The target is a DUF3168 domain-containing protein from Streptosporangiaceae.

Target sequence (residues unprefixed): MTPLPSRPLVDALLASWRAAVPDTLKIHDAQASPDAEPPYAVAYFDTGMKSGFHRDLTNDGPNELRYQITSVGATRDQAAWVADKMAAAVLGTVATVSGRRVWPAIEEGSQPVRREDDGTALFFATAQYLTRSDPT

Starting antibody Fv (heavy chain H: and light chain L:, each numbered sequentially): VH: EVQLVESGGGLVQPGGSLRLSCATSGYTFGFTSLHWMRQAPGKGLEWVAGIRLDKGKTSYADSVKGRFTISVDKSKNTLYLQMNSLRAEDTAVYYCARHILFPIIFGSRDYGVWGQGTLVTVSS VL: DIQMTQSPSSLSASVGDRVTITCRASQDIEDSLNWYQQKPGKAPKLLIYYADTLQSGVPSRFSGSGSGTDYTLTISSLQPEDFATYYCQQSGSLPLTFGAGTKVEIK

Predicted starting complex, target first:
């Protein structure tokens, strides 16, 4: 099975989520500039890191996109609020990509709010998701 | 794979200056923090300075505050430590280290990586 | 500043032994604790972060535990390559601070 390019799906997911959350909640691609003020979310997409590790997602087929959403706040409550908004956006929307059927996202795991390392006063929660797509 | 390589160590007299460099590869700067650590000969580890790349916030140990400056040149993927007014107690192997802000739970990413170190000797 | 009290300062052990190293913070660090291994002439290597999470590539014989102020590194069955000095380090507050180290030697 020939893998579909990941970038169109990534762009469509980000657009779909940004439309579904309040404008004050910025969603950053982890590859972009980090100049961020809470509240915000960071998306890390596993688009090019498949290399045959036993725990790697390469066994799930070439049209499966896994990603993590890190939800960040200046307080524990704000981080939890971001996490709720992001979960609703990710699970409650389905992206549109020309030439593809995109399936609803599946949550594969989540972690409760923790304090950020390195002595900063930021709080974060993480959740992992899978989005499948097929050519039409 | 993330790699960190320090350079710029050497012998310097008290009151002198050195600039250490840490060349980074295998990742894009972003949501990360970078640090300088040091270890005096036969002694334990000590944190010297840090920079968070999400806001460019810097921090310093009291023992170096006002004398050392941490900085990053993102276009060169290089971390620096400018050391001024050096003292004998600054003699150490200096390591650079990188931590990912907000751990990534899936995949094979390393949370924290250290370089191999560069020796700074401050002696008359 | 948060002081990190690490014990013991050294220990002698045989291959196959279970080894326990403890680290106490002077105040609650909310699991913001790292463990490092260092061999002579080499850079420290991160083993464990956030008190109990293994760094990629670290053997499962290493484990971390604890909460609040009291943390433990355990090596379940010591191997020849594990003879080294181990350091704890807190990341809960600036300045970042290290324990004094525990040297694990061949018996």
């Amino acid at each position: 099975m020939t893998p579909l390019p990941s970038r169109p799906l990534v762009d469509a997911l980000l657009a779909s989520w940004r439309a579904a959350v309040p404008d004050t909640l910025k969603i950053h691609d982890a590859q972009a500039s980090p100049d961020a003020e809470p509240p915000y979310a960071v998306a890390y997409f596993d688009t090019g890191m498949k290399s045959g590790f036993h725990r790697d997602l390469t066994n799930d087929g070439p049209n499966e996109l896994r990603y993590q959403i890190t939800s960040v706040g200046a307080t524990r409550d704000q981080a939890a609020w971001v996490a709720d908004k992001m979960a609703a956006a990710v699970l409650g929307t389905v992206a549109t990509v020309s030439g593809r059927r995109v399936w609803p996202a599946i949550e594969e795991g989540s972690q409760p709010v923790r304090r950020e390392d390195d002595g900063t006063a930021l709080f974060f929660a993480t959740a992992q998701y899978l989005t499948r797509s097929d050519p039409t | 794979e993330v790699q960190l390589v320090e350079s710029g160590g050497g012998l310097v007299q008290p009151g002198g200056s050195l600039r250490l460099s840490c060349a980074t590869s295998g990742y894009t700067f972003g949501f990360t923090s970078l640090h300088w650590m040091r270890q005096a000969p036969g002694k334990g580890l000590e944190w010297v300075a840090g920079i968070r790349l999400d806001k460019g916030k810097t921090s310093y140990a009291d023992s170096v505050k006002g004398r050392f400056t941490i900085s990053v040149d993102k276009s060169k993927n290089t971390l620096y430590l400018q050391m001024n007014s050096l003292r004998a107690e600054d003699t150490a192997v200096y390591y650079c280290a990188r931590h990912i802000l907000f751990p990534i739970i899936f995949g094979s990413r390393d949370y924290g990586v250290w370089g191999q170190g560069t020796l700074v000797t401050v002696s008359s | 500043d948060i002081q990190m009290t690490q014990s013991p300062s050294s220990l002698s052990a045989s291959v196959g032994d279970r080894v326990t190293i403890t680290c106490r913070a002077s105040q609650d660090i909310e699991d913001s604790l790292n463990w490092y291994q260092q061999k002579p002439g080499k850079a420290p290597k991160l083993l464990i972060y956030y008190a109990d999470t293994l760094q990629s590539g670290v053997p499962s014989r290493f484990s971390g535990s604890g909460s609040g102020t009291d943390y433990t590194l355990t090596i379940s069955s010591l191997q020849p390559e594990d003879f080294a000095t181990y350091y704890c380090q807190q990341s809960g507050s600036l300045p970042l601070t290290f324990g004094a180290g525990t040297k694990v030697e061949i018996k």

All structures and effects on binding described here are computed predictions, not laboratory measurements.

## Variant 1

H:Thr28 grazes target Gln31, and L:Leu94 grazes Asp118 and Gly119. Judge H:T28Q + L:L94I: does binding drop?

Prediction: No, it holds steady, and the starting design remains the running best. H:Gln28 still only brushes Gln31, while L:Ile94 rests against Gly119 and H:Phe29 gains contact with Ala30 and Tyr44. These additions apparently bring little net benefit.

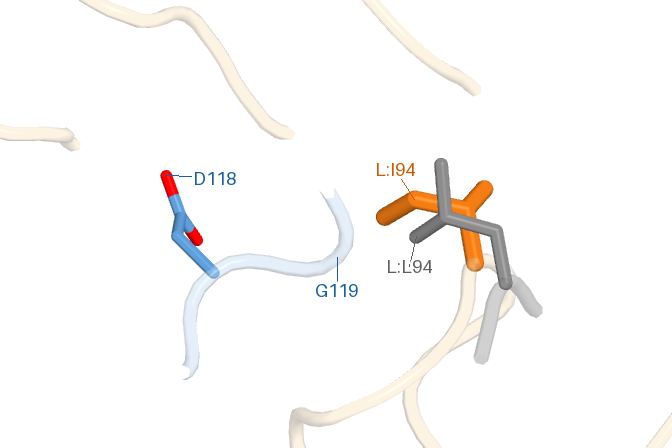
L:L94I beside Asp118 and Gly119, with the old side chain gray, the new one orange and target residues blue. Only one of the repeated predictions is pictured each time, with dashes for its possible hydrogen bonds; the discussion ignores those that don't recur across predictions.

## Variant 2

L:Tyr50 lies against Asp117 and Phe124, and L:Leu96 against Asp118. Would L:Y50F + L:L96P tighten or loosen the grip?

Prediction: Loosen it greatly, so neither mutation is kept. No reliable pose emerges to explain why. Proline may distort CDR-L3, or the lost tyrosine hydroxyl may matter.

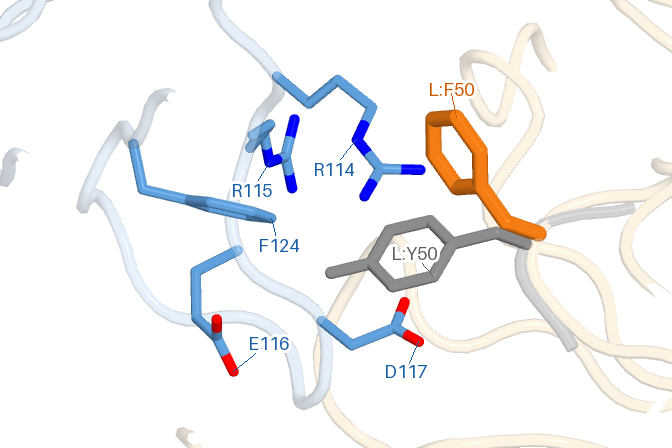
L:Y50F overlaid on the earlier pose, near Arg114, Asp117 and Phe124.

## Variant 3

H:Phe31 nestles among His28, Pro34, Ala36, Tyr40 and Val42, while H:Ser33 skims Asp118. True or false: H:F31A + H:S33L would outperform the running best.

Prediction: False, it would badly underperform, and it is discarded. The binder cannot be placed with confidence. Alanine probably leaves a largely nonpolar patch uncovered, and leucine may crowd Asp118.

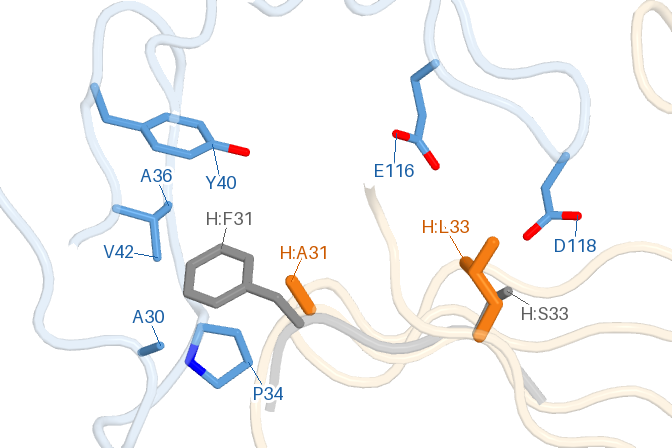
H:F31A + H:S33L overlaid on the earlier pose, near Pro34, Tyr40, Val42 and Asp118.

## Variant 4

In CDR-H3, H:His99 has no consistent target contact, and H:Phe102 covers Thr70, Val72, Glu116 and Phe124. Does the antibody bind better with H:H99R + H:F102Y?

Prediction: Yes, better, and this becomes the running best. H:Arg99 forms salt bridges with Asp117 and Asp118. H:Tyr102 preserves the ring's packing and adds hydrogen bonds to Tyr40 and Glu116. A positive charge and a hydroxyl both plausibly suit this acidic loop, though their contributions are not separated.

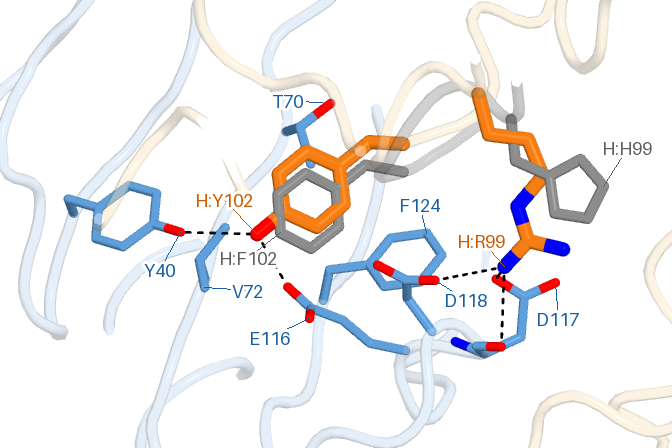
H:H99R + H:F102Y with Tyr40, Glu116, Asp117, Asp118 and Phe124.

## Variant 5

H:Leu53 only brushes Pro34, while H:Tyr102 has the packing and hydrogen bonds just described. Judge H:L53F + H:Y102R: does binding drop?

Prediction: Yes, it drops sharply, and the running best stands. There is no dependable pose to inspect. Despite nearby Glu116, arginine may replace a ring poorly over Val72 and Phe124, although H:Phe53 could also be responsible.

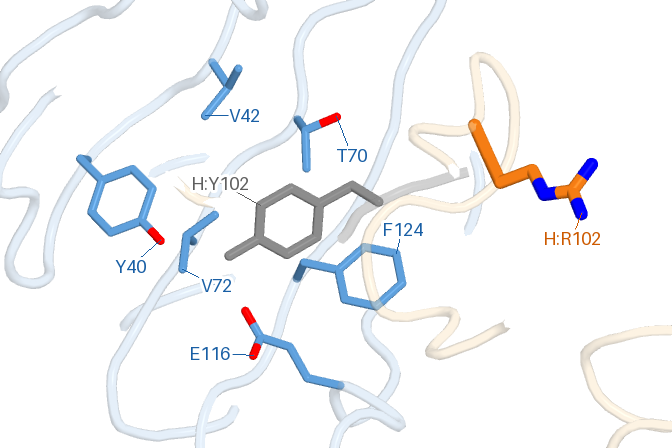
H:Y102R overlaid on the earlier pose, near Tyr40, Val72, Glu116 and Phe124.

## Variant 6

H:Arg52 forms a salt bridge with Glu116 and a hydrogen bond with Thr120. H:Tyr111 hydrogen-bonds to Asp117, while L:Tyr50 bonds to that residue's backbone and touches Arg114 and Phe124. Would H:R52K + H:Y111D + L:Y50M tighten or loosen the grip?

Prediction: Loosen it greatly, so none is kept. H:Lys52 merely skims Asp118, Thr120 and Leu122, L:Met50 retains only Arg114, and H:Asp111 sits close to Asp117. H:Arg99 also loses its bridge to Asp118. Charge repulsion and lost polar bonds probably combine to weaken the hold on the acidic loop.

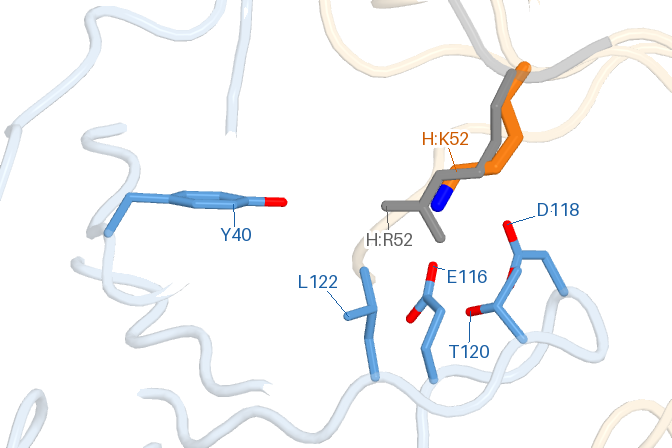
H:R52K with Glu116, Asp118, Thr120 and Leu122.

## Variant 7

H:Phe31 fills its patch around Pro34 and Val42, H:Tyr102 bonds to Tyr40 and Glu116, and H:Tyr111 to Asp117. True or false: H:F31L + H:Y102F + H:Y111D would outperform the running best.

Prediction: False, it would fall far short, and it is dropped. The binder shifts, with H:Leu31 touching only Val42. H:Phe102 still covers Thr70, Val72 and Phe124 but lacks the hydrogen bonds, and H:Asp111 has no stable partner. The smaller leucine and the added negative charge are both plausible causes.

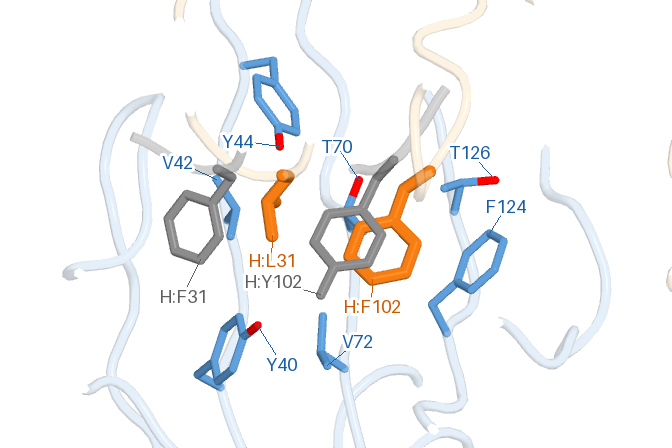
H:F31L + H:Y102F with Tyr40, Val42, Thr70, Val72 and Phe124.

## Variant 8

H:Tyr102 bonds to Tyr40 and Glu116. In CDR-L1, L:Ile29 has no regular target contact, and L:Ser32 grazes Arg115, Glu116 and Asp117. Does the antibody bind better with H:Y102F + L:I29L + L:S32T?

Prediction: Yes, better, and all three enter the running best. H:Phe102 keeps the packing without the hydrogen bonds, L:Leu29 stays off the target, and L:Thr32 presses against Arg115 and Asp117. H:Leu101, H:Tyr111 and L:Tyr50 also gain contacts along that loop. A closer fit there may outweigh the missing hydroxyl.

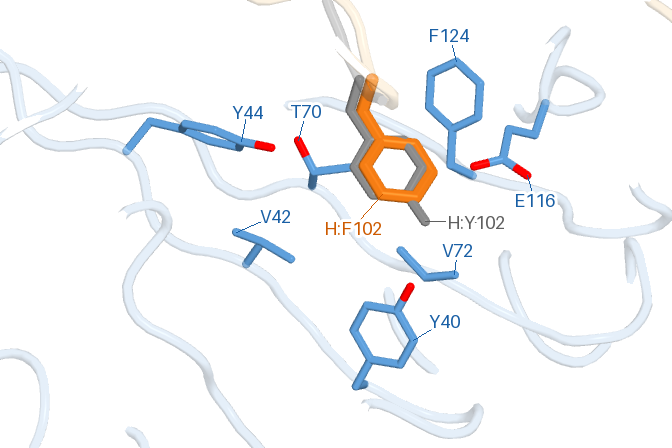
H:Y102F with Tyr40, Thr70, Val72, Glu116 and Phe124.

## Variant 9

H:Arg99 holds Asp117 through a salt bridge and a bond to its backbone, and L:Thr32 rests on Arg115 and Asp117. Judge H:R99Y + L:T32V: does binding drop?

Prediction: Yes, it drops, so variant 8 remains the running best. L:Val32 keeps threonine's contacts, but H:Tyr99 finds no lasting partner. The lost charge pairing is the likelier cause.

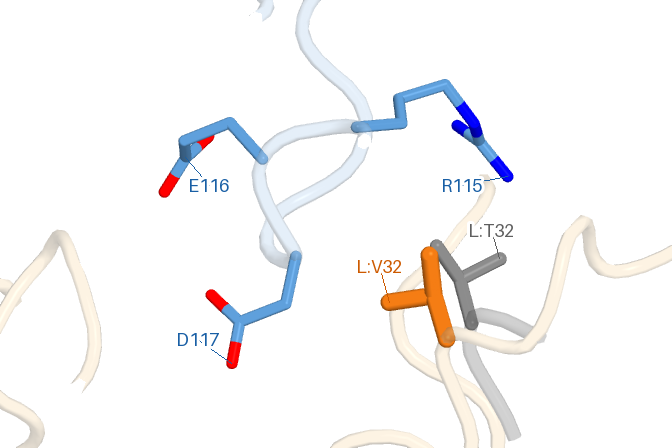
L:T32V beside Arg115, Glu116 and Asp117.

## Variant 10

H:Phe102 covers Thr70, Val72, Glu116 and Phe124, and L:Thr32 meets Arg115 and Asp117. Would H:F102Y + L:T32Y tighten or loosen the grip?

Prediction: Tighten it, making this the running best. H:Tyr102 regains its bonds to Tyr40 and Glu116. L:Tyr32 spans Arg115, Glu116 and Asp117 and hydrogen-bonds to the Arg115 backbone. Both tyrosines combine packing with polar bonding, which seems to outweigh some lost heavy-chain contacts with Asp118.

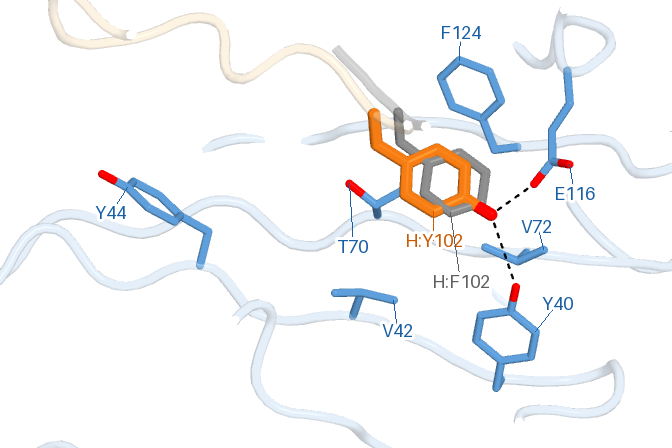
H:F102Y with Tyr40, Thr70, Val72, Glu116 and Phe124.

## Variant 11

H:Phe31 touches His28, Ala30, Pro34, Ala36, Tyr40 and Val42, and H:Tyr102 bonds to Tyr40 and Glu116. True or false: H:F31I + H:Y102F would outperform the running best.

Prediction: False, it would do far worse, and it is set aside. No trustworthy pose results. Because earlier running bests accommodate H:Phe102, suspicion falls on H:Ile31, whose branched shape may be unable to stand in for a flat ring.

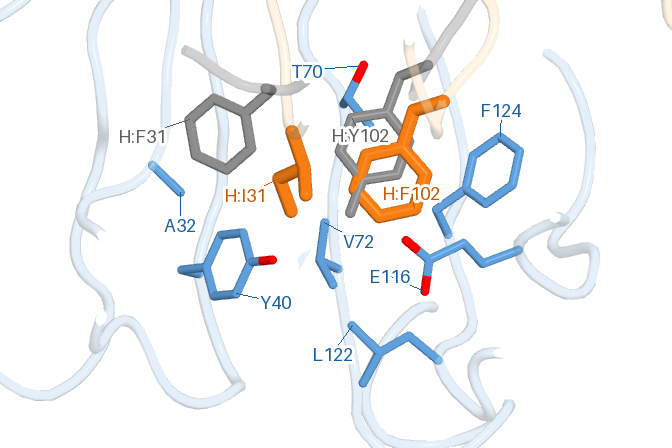
H:F31I + H:Y102F with Ala32, Tyr40, Val72, Glu116 and Phe124.

## Variant 12

H:Arg99 pairs with Asp117 and Asp118, and L:Tyr32 lies along Arg115 to Asp117. Does the antibody bind better with H:R99S + L:Y32T?

Prediction: No, worse, so neither is adopted. H:Ser99 has no steady contact, and L:Thr32 touches only Asp117. H:Ser33 and H:His35 regain hydrogen bonds to Asp118, but these apparently cannot replace the salt bridges and the tyrosine's contacts.

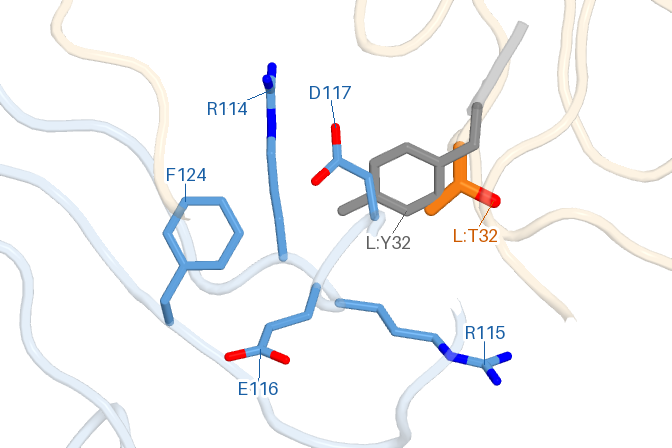
L:Y32T beside Arg115, Glu116 and Asp117.

## Variant 13

H:Lys55 hydrogen-bonds to the Ala36 backbone. H:Phe106, in CDR-H3, lies across Tyr44, Asp46, Arg66, Tyr67, Gln68 and Gln128. Judge H:K55W + H:F106D: does binding drop?

Prediction: Yes, it drops, leaving the running best unchanged. H:Trp55 leans on Thr120, H:Asp106 disengages, and the binder moves, rearranging its bonds to the acidic loop. Aspartate probably covers too little surface and may be repelled by Asp46, though the bulky tryptophan could contribute.

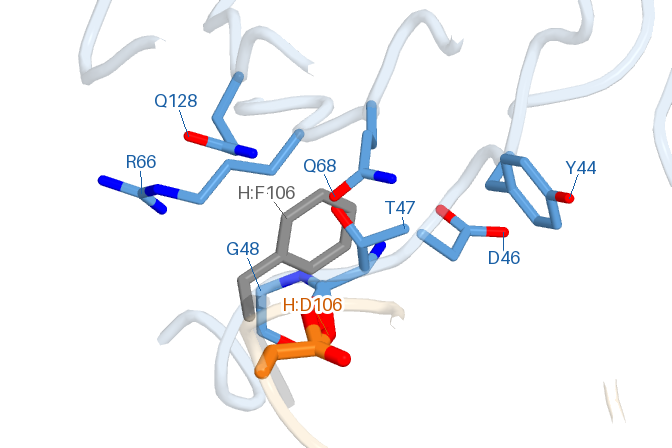
H:F106D with Tyr44, Asp46, Arg66, Gln68 and Gln128.

## Variant 14

H:Phe106 covers that same surface, H:Arg109 rests on Tyr44, and L:Tyr32 spans Arg115 to Asp117. Would H:F106L + H:R109M + L:Y32E tighten or loosen the grip?

Prediction: Loosen it greatly, and none is kept. In a shifted pose, H:Leu106 just grazes Gln68 and Gln128, and H:Met109 loses steady contact. L:Glu32 touches Arg115 and Asp117 without the backbone bond. Reduced packing and an acid beside an acidic loop may both hurt.

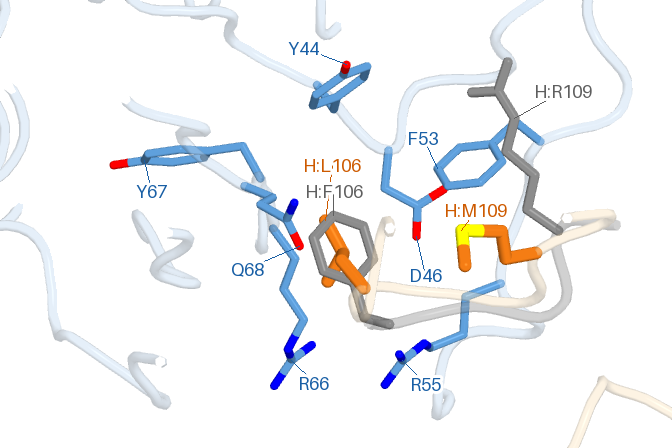
H:F106L + H:R109M with Tyr44, Asp46, Arg66, Tyr67 and Gln68.

## What this target wants

The overall best is variant 10, which carries H:H99R + H:F102Y + L:I29L + L:S32Y relative to the start. It is predicted to bind far better than the starting design, with moderate confidence in the modelled interface.

Final sequence: VH: EVQLVESGGGLVQPGGSLRLSCATSGYTFGFTSLHWMRQAPGKGLEWVAGIRLDKGKTSYADSVKGRFTISVDKSKNTLYLQMNSLRAEDTAVYYCARRILYPIIFGSRDYGVWGQGTLVTVSS VL: DIQMTQSPSSLSASVGDRVTITCRASQDLEDYLNWYQQKPGKAPKLLIYYADTLQSGVPSRFSGSGSGTDYTLTISSLQPEDFATYYCQQSGSLPLTFGAGTKVEIK

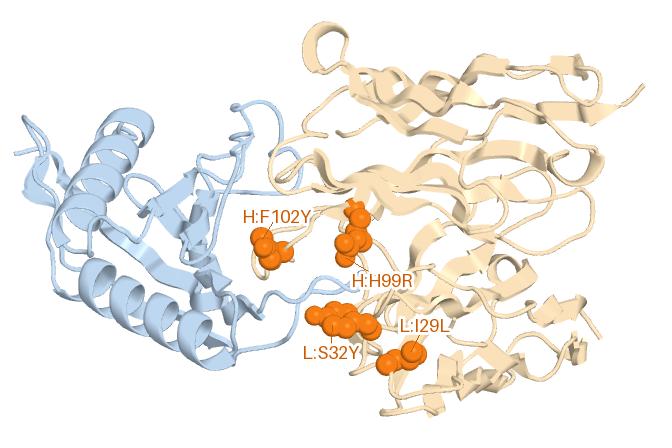
The final complex, with the target pale blue, the binder pale orange and side chains that differ from the start as orange spheres.

The predictions favor positive and hydrogen-bonding side chains around the acidic Glu116 to Asp118 loop: H:Arg52, H:Arg99, H:Tyr111 and L:Tyr32. They also favor aromatic rings on the neighboring surfaces, with H:Phe31 around Pro34 and Val42, H:Phe106 around Tyr44 and Gln68, and H:Tyr102 over Val72 and Phe124. Phenylalanine also serves at H:102, though tyrosine adds hydrogen bonds.

They disfavor smaller, nonaromatic residues at H:31 and H:106, arginine at H:102, loss of the H:99 charge, and acids at H:111 or L:32. Because every variant combines mutations, each single-position preference remains an inference.